The target is the Rieske iron-sulfur subunit of a bacterial cytochrome bc1 complex.

Target sequence: MDTFLDEIRVFIQRKGNGYRAMSAVCTHLGCTVNPDEKAGEGFRCPCHGSVFDEDGRVLEGPAPAPLPCYAVSLARDGRLVVDRDRTVTADRYLMLDTASTDAEGEPA

Starting antibody Fv, with each chain numbered sequentially: VH: QVQLQQSGPELVKPGASVKISCKASGYTFTDSYMNWVKQRPGQGLEWIGRINLGKGNINYSEKFKGKATLTADKSSSTAYMHLSSLTSVDSAVYFCARSRLRRKEAGLMDYWGQGTSVTVSS VL: DILLTQSPAILSVSPGERVSLSCRASQSVVSYLHWYQQRTNGSPRPLIKYATQSVSGIPSRFSGSGSGTDFTLNINSVESEDIADYFCQQAYYASHTFGAGTKLELK

Every structure and binding verdict here comes from computation rather than experiment.

## Variant 1

Is arginine in place of light-chain Tyr92 harmful or helpful? Very harmful, the prediction says. This CDR-L3 tyrosine hydrogen-bonds to the target's Asp55 backbone and rests against Arg57 and Pro66. The variant has no reliable modelled position on the target, plausibly because it loses the ring's fit. The starting design remains the current lead.

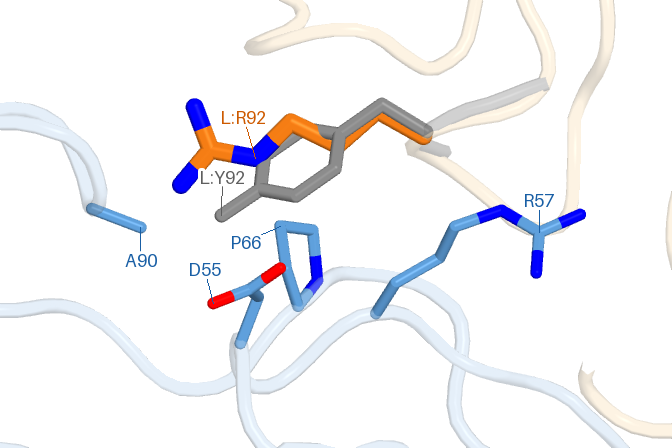
Arginine (new, orange) replaces light-chain Tyr92 (old, gray) near target Asp55, Arg57 and Pro66 (blue). The close-ups each come from a single predicted structure, whose polar contacts are dashed; some don't hold up in repeat predictions, and the text doesn't count them.

## Variant 2

With glutamine in place of heavy-chain Tyr33, phenylalanine in place of heavy-chain Leu101 and histidine in place of light-chain Tyr92, does the antibody bind worse than the current lead? Yes, far worse by prediction. Tyr33 only grazes target residues Leu59 to Gly61, and Leu101 makes no lasting contact. The binding geometry becomes uncertain, with the loss of Tyr92 a likely but unproven cause.

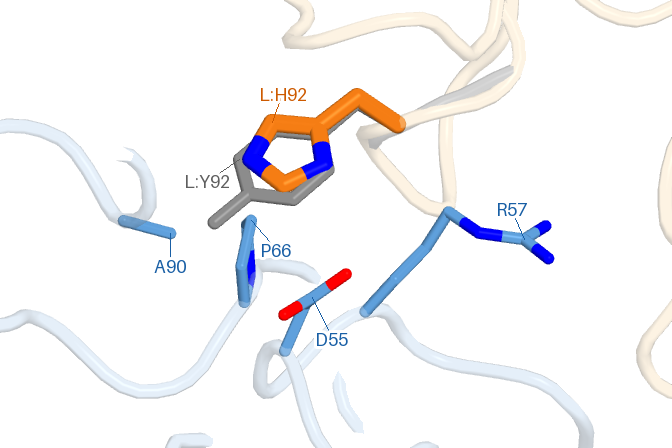
Histidine replaces light-chain Tyr92 near target Asp55, Arg57 and Pro66.

## Variant 3

Do phenylalanine in place of heavy-chain Leu101, leucine in place of light-chain Ser28 and glycine in place of light-chain Ser95 weaken or strengthen the association? They greatly weaken it, as modelled, leaving no dependable arrangement. Ser28, in CDR-L1, lies against target Thr89 and hydrogen-bonds to target Asp91, which leucine's side chain cannot do. Ser95 merely brushes target Pro64. Any of the mutations could contribute.

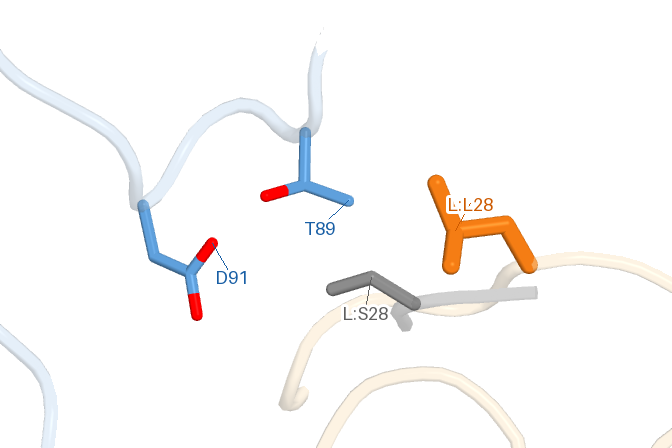
Leucine replaces light-chain Ser28 near target Thr89 and Asp91.

## Variant 4

In your opinion, do phenylalanine in place of heavy-chain Leu101, serine in place of light-chain Tyr32 and alanine in place of light-chain Tyr92 push predicted affinity up or down? Far down. Tyr32, in CDR-L1, hydrogen-bonds to target Asp53 and Asp55 and, like Tyr92, leans on Arg57. Removing both rings probably strips that patch of its cover, and the complex cannot be placed with confidence.

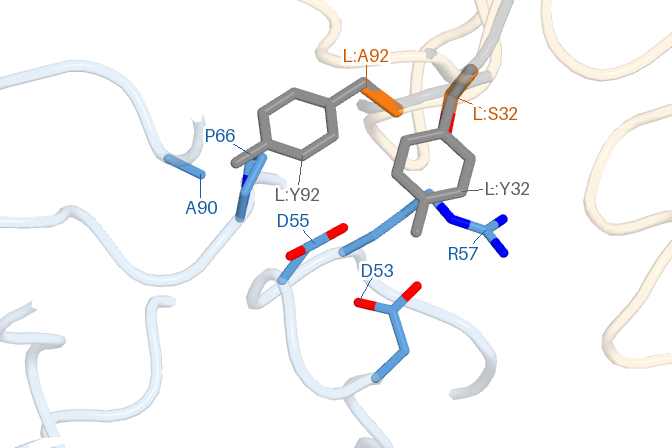
Serine and alanine replace light-chain Tyr32 and Tyr92 near target Asp53, Asp55 and Arg57, with the variant overlaid on the earlier pose.

## Variant 5

Is tryptophan in place of light-chain Tyr32 harmful or helpful? Harmful, according to the model, which finds no secure placement. Tryptophan is aromatic too, but bulkier and without a hydroxyl, so the target's aspartates may need tyrosine's particular geometry.

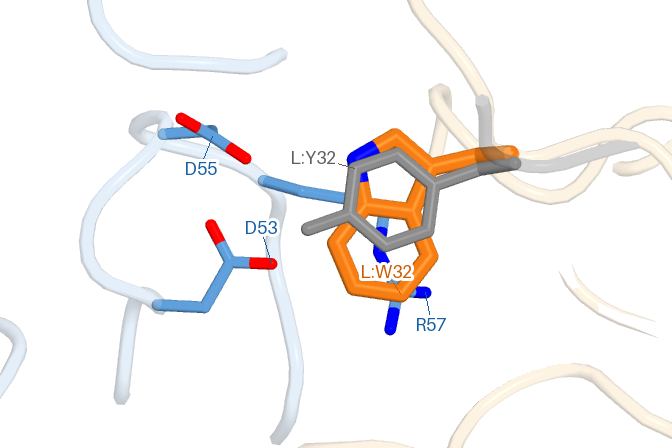
Tryptophan replaces light-chain Tyr32 near target Asp53, Asp55 and Arg57.

## Variant 6

Is binding worse with threonine in place of light-chain Ser28 and leucine in place of light-chain Tyr32? Yes, it is predicted to be much worse, with the geometry unresolved. Threonine keeps a hydroxyl, but leucine offers no side-chain hydrogen bonds to target Asp53 and Asp55, making it the likelier culprit.

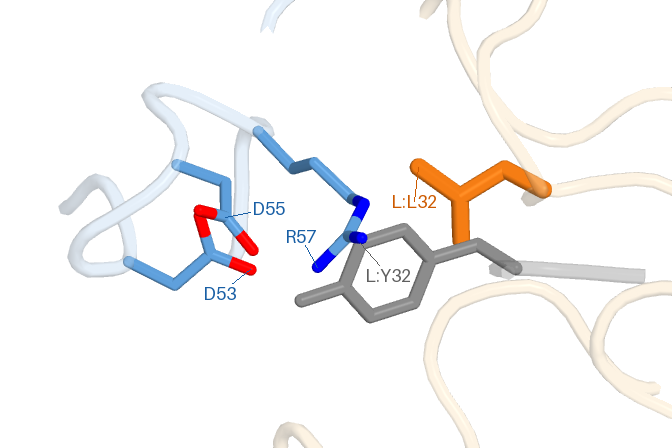
Leucine replaces light-chain Tyr32 near target Asp53, Asp55 and Arg57.

## Variant 7

Does asparagine in place of light-chain Tyr92 weaken or strengthen the association? It sharply weakens the computed association, and no trustworthy complex emerges. Asparagine can hydrogen-bond but lacks a broad ring to lay against target Arg57 and Pro66. Every replacement here suggests that tyrosine's shape matters.

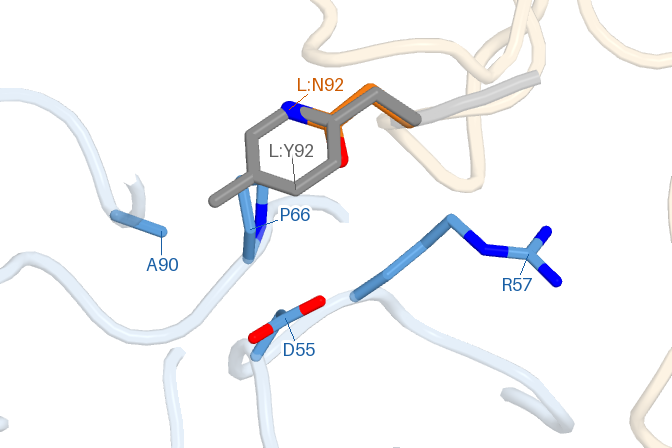
Asparagine replaces light-chain Tyr92 near target Asp55, Arg57 and Pro66.

## Variant 8

Would you say asparagine in place of heavy-chain Lys104 and threonine in place of light-chain Ser28 move predicted affinity up or down? Steeply down, with no convincing placement. Lys104, in CDR-H3, only skims target Glu41, so the old contacts explain little. A lost charge attraction or crowding by threonine's methyl group could be responsible.

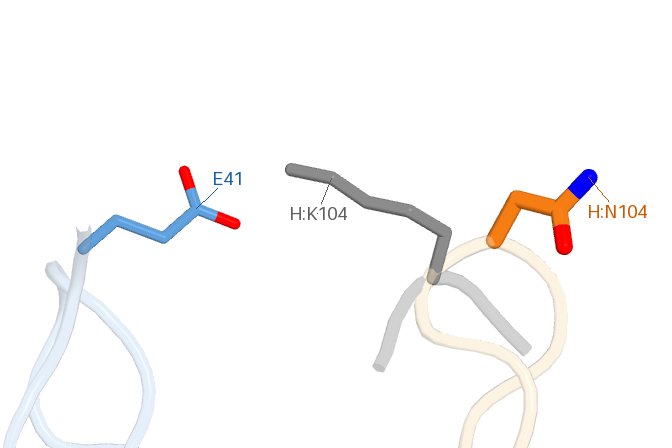
Asparagine replaces heavy-chain Lys104 near target Glu41, with the variant overlaid on the earlier pose.

## Variant 9

Is tryptophan in place of light-chain Tyr93 harmful or helpful? Helpful, the calculation indicates. Both residues sit against target Ala65 and Pro66, and the larger ring probably covers this nonpolar patch more fully. This variant becomes the current lead.

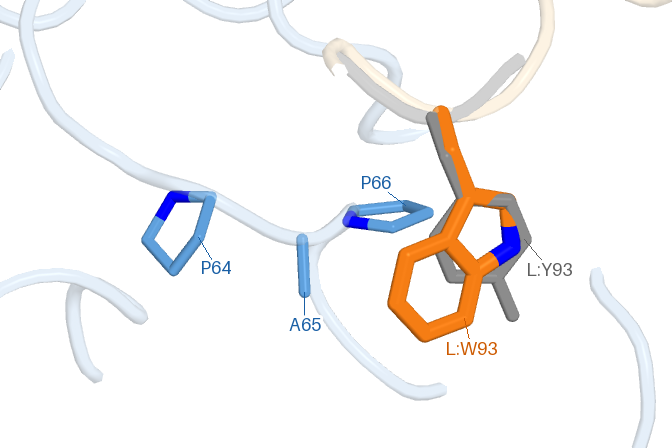
Tryptophan replaces light-chain Tyr93 near target Pro64, Ala65 and Pro66.

## Variant 10

With alanine in place of heavy-chain Leu53 and aspartate in place of light-chain Ala91, does the antibody bind worse? No, it is predicted to bind better, and both mutations carry forward. Position 53 makes no stable contact either way. Ala91 hardly reaches target Arg57, whereas aspartate forms a salt bridge with it, a plausible though not isolated source of the gain.

Elsewhere, heavy-chain Tyr33 settles against target Glu60, heavy-chain Asn57 hydrogen-bonds to that glutamate, and light-chain Ala94 gains a backbone hydrogen bond with target Pro64.

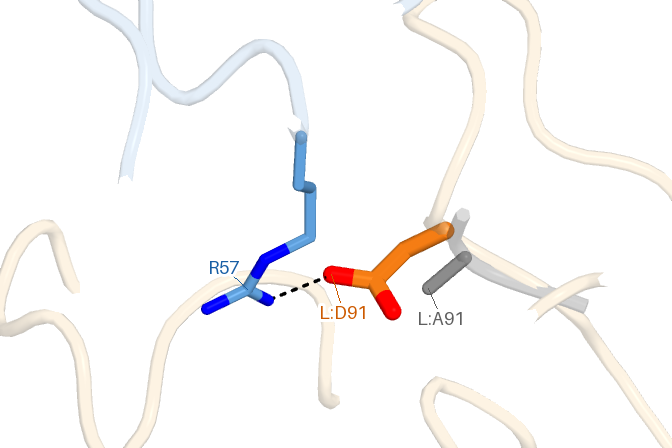
Aspartate replaces light-chain Ala91 near target Arg57.

## Variant 11

Do arginine in place of heavy-chain Lys55 and alanine in place of light-chain Val30 weaken or strengthen the association? They weaken it in the model. Arginine adds a salt bridge to target Glu60 but, like lysine, sits near the positive Arg44. Position 30 stays marginal. Hydrogen bonds vanish from heavy-chain Asn57 to Glu60, light-chain Tyr32 to Asp53 and light-chain Tyr92 to Asp55, perhaps outweighing the new bridge.

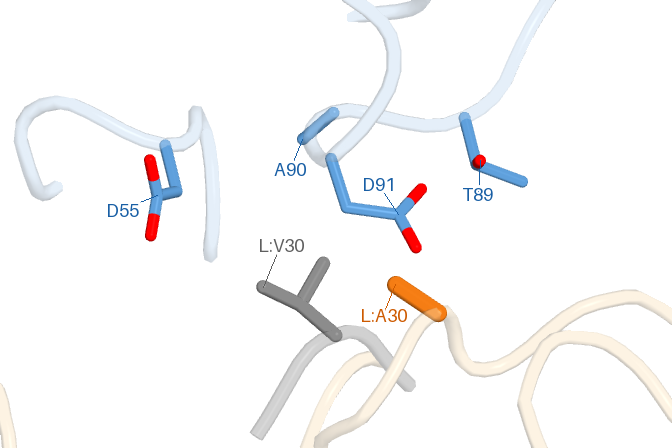
Alanine replaces light-chain Val30 near target Asp55, Thr89, Ala90 and Asp91.

## Variant 12

Which way do you think predicted affinity goes with glutamine in place of Ser28, glutamate in place of Asp91 and isoleucine in place of Trp93, all light-chain mutations? Far down, and the binding arrangement is unclear. Glutamate may be too long for the bridge to target Arg57, isoleucine loses the ring over Ala65 and Pro66, and glutamine may crowd Thr89. Their effects cannot be separated.

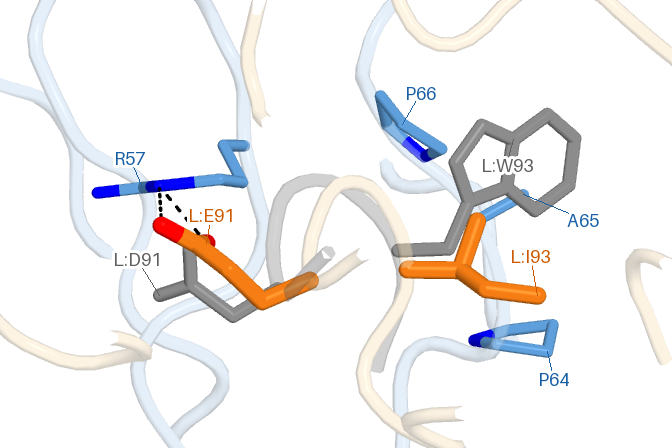
Glutamate and isoleucine replace light-chain Asp91 and Trp93 near target Arg57, Ala65 and Pro66.

## Variant 13

Are threonine in place of Ala53, asparagine in place of Arg102 and valine in place of Leu108, all heavy-chain mutations, harmful or helpful? Helpful, by prediction, and all enter the current lead. None holds a steady contact before or after, so any effect is presumably indirect, perhaps through loop shape. Light-chain Tyr92 does gain a backbone hydrogen bond with target Val58.

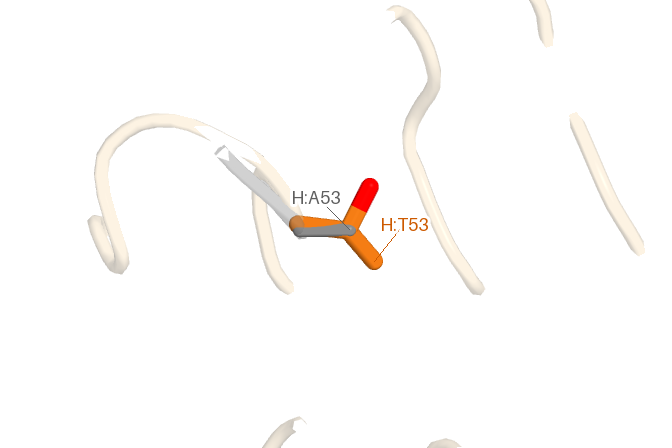
Threonine replaces heavy-chain Ala53, with the old binder overlaid on the new pose and no target residue close enough to draw.

## Variant 14

Is binding worse with lysine in place of light-chain Tyr50? No, predicted binding is about the same. This CDR-L2 tyrosine just brushes target Arg57 and lysine makes no lasting contact, so little seems at stake. The current lead stands.

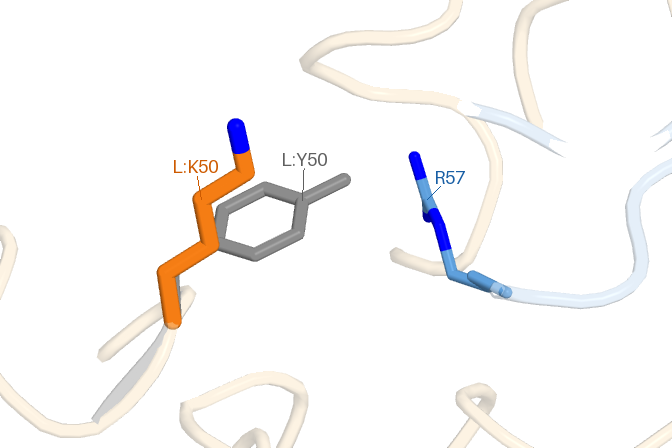
Lysine replaces light-chain Tyr50 near target Arg57.

## Variant 15

Do tyrosine in place of heavy-chain Gly54 and histidine in place of heavy-chain Arg100 weaken or strengthen the association? Neither, as computed. Old and new residues alike make no consistent contact with the target, and the mutations are not kept.

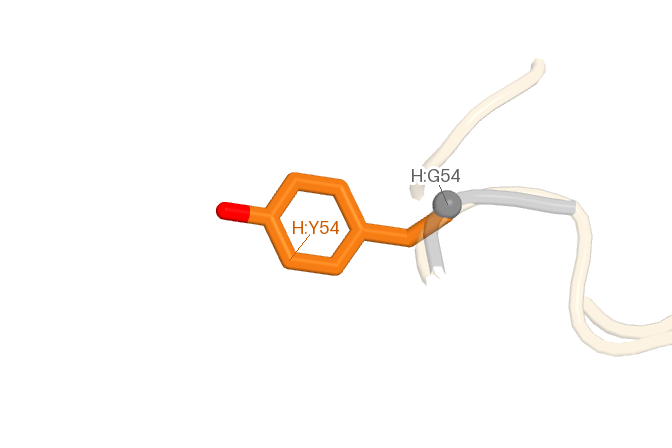
Tyrosine replaces heavy-chain Gly54, with no target residue close enough to draw.

## Variant 16

Do you expect glycine in place of heavy-chain Asn57, serine in place of heavy-chain Asn102 and tyrosine in place of light-chain Trp93 to raise or lower predicted affinity? They lower it. Glycine gives up the hydrogen bond to target Glu60, while position 102 remains out of contact. Tyrosine still meets target Ala65 and Pro66, but its return undoes an earlier gain and probably shares the blame.

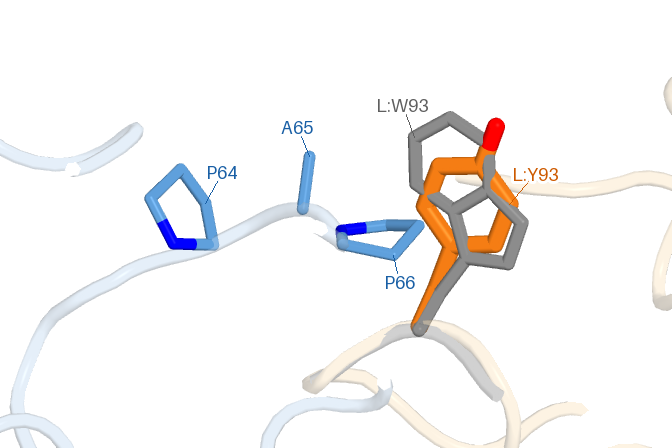
Tyrosine replaces light-chain Trp93 near target Pro64, Ala65 and Pro66.

## Variant 17

Are glutamine in place of heavy-chain Asn59 and arginine in place of light-chain Ser28 harmful or helpful? Harmful, the model suggests. Glutamine loses asparagine's hydrogen bond to the target's Gly61 backbone. Arginine forms a salt bridge with target Asp91 but approaches the like-charged target Arg92. Despite some new contacts elsewhere, heavy-chain Asn57 loses its bond to Glu60, and light-chain Tyr92 its hold on Asp55.

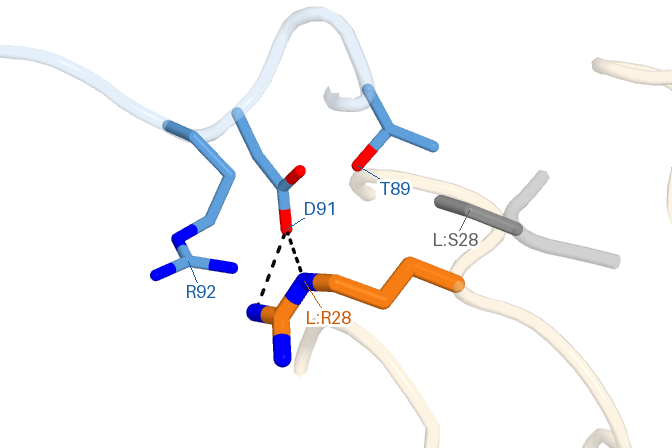
Arginine replaces light-chain Ser28 near target Thr89, Asp91 and Arg92.

## Variant 18

Is binding worse with glycine in place of light-chain Ala94? Yes, far worse in the prediction. Alanine nestles against target Val58 and Pro64 and forms a backbone hydrogen bond with Pro64, which glycine scarcely touches. Light-chain Tyr92 also loses its backbone bond to Val58, suggesting that alanine both fills space and steadies CDR-L3.

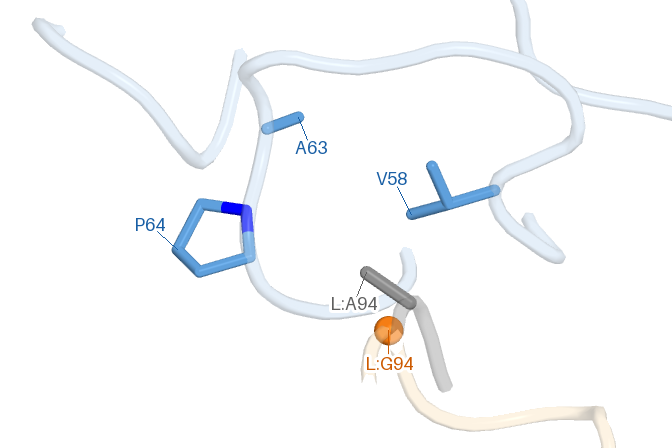
Glycine replaces light-chain Ala94 near target Val58, Ala63 and Pro64.

## What the predictions favor

Variant 13 is the best overall, with a confidently modelled interface and far better predicted binding than the start. It carries heavy-chain Thr53, Asn102 and Val108, and light-chain Asp91 and Trp93.

Final sequence: VH: QVQLQQSGPELVKPGASVKISCKASGYTFTDSYMNWVKQRPGQGLEWIGRINTGKGNINYSEKFKGKATLTADKSSSTAYMHLSSLTSVDSAVYFCARSRLNRKEAGVMDYWGQGTSVTVSS VL: DILLTQSPAILSVSPGERVSLSCRASQSVVSYLHWYQQRTNGSPRPLIKYATQSVSGIPSRFSGSGSGTDFTLNINSVESEDIADYFCQQDYWASHTFGAGTKLELK

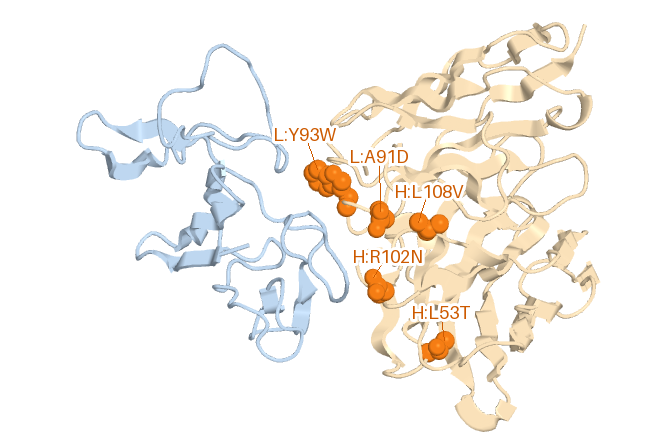
The final complex shows the target in pale blue, the binder in pale orange and the changed side chains as orange spheres.

The predictions favor surrounding target Arg57 with light-chain tyrosines at 32 and 92, which also hydrogen-bond to the neighboring aspartates, and an aspartate at light-chain 91. The target's nonpolar Val58 and Pro64 to Pro66 suit a large ring at light-chain 93 and alanine at 94.

On the heavy chain, Tyr33, Asn52 and Asn57 supply hydrogen bonds to target Glu60, while Arg50 and Asn59 engage the adjacent backbone. Arg103, never varied, forms a salt bridge with target Asp36.

The predictions argue against replacing the light-chain tyrosines at 32 and 92, putting glycine at light-chain 94, or adding salt bridges at the expense of existing hydrogen bonds. They also lean toward keeping light-chain Ser28, although it changes only alongside other mutations.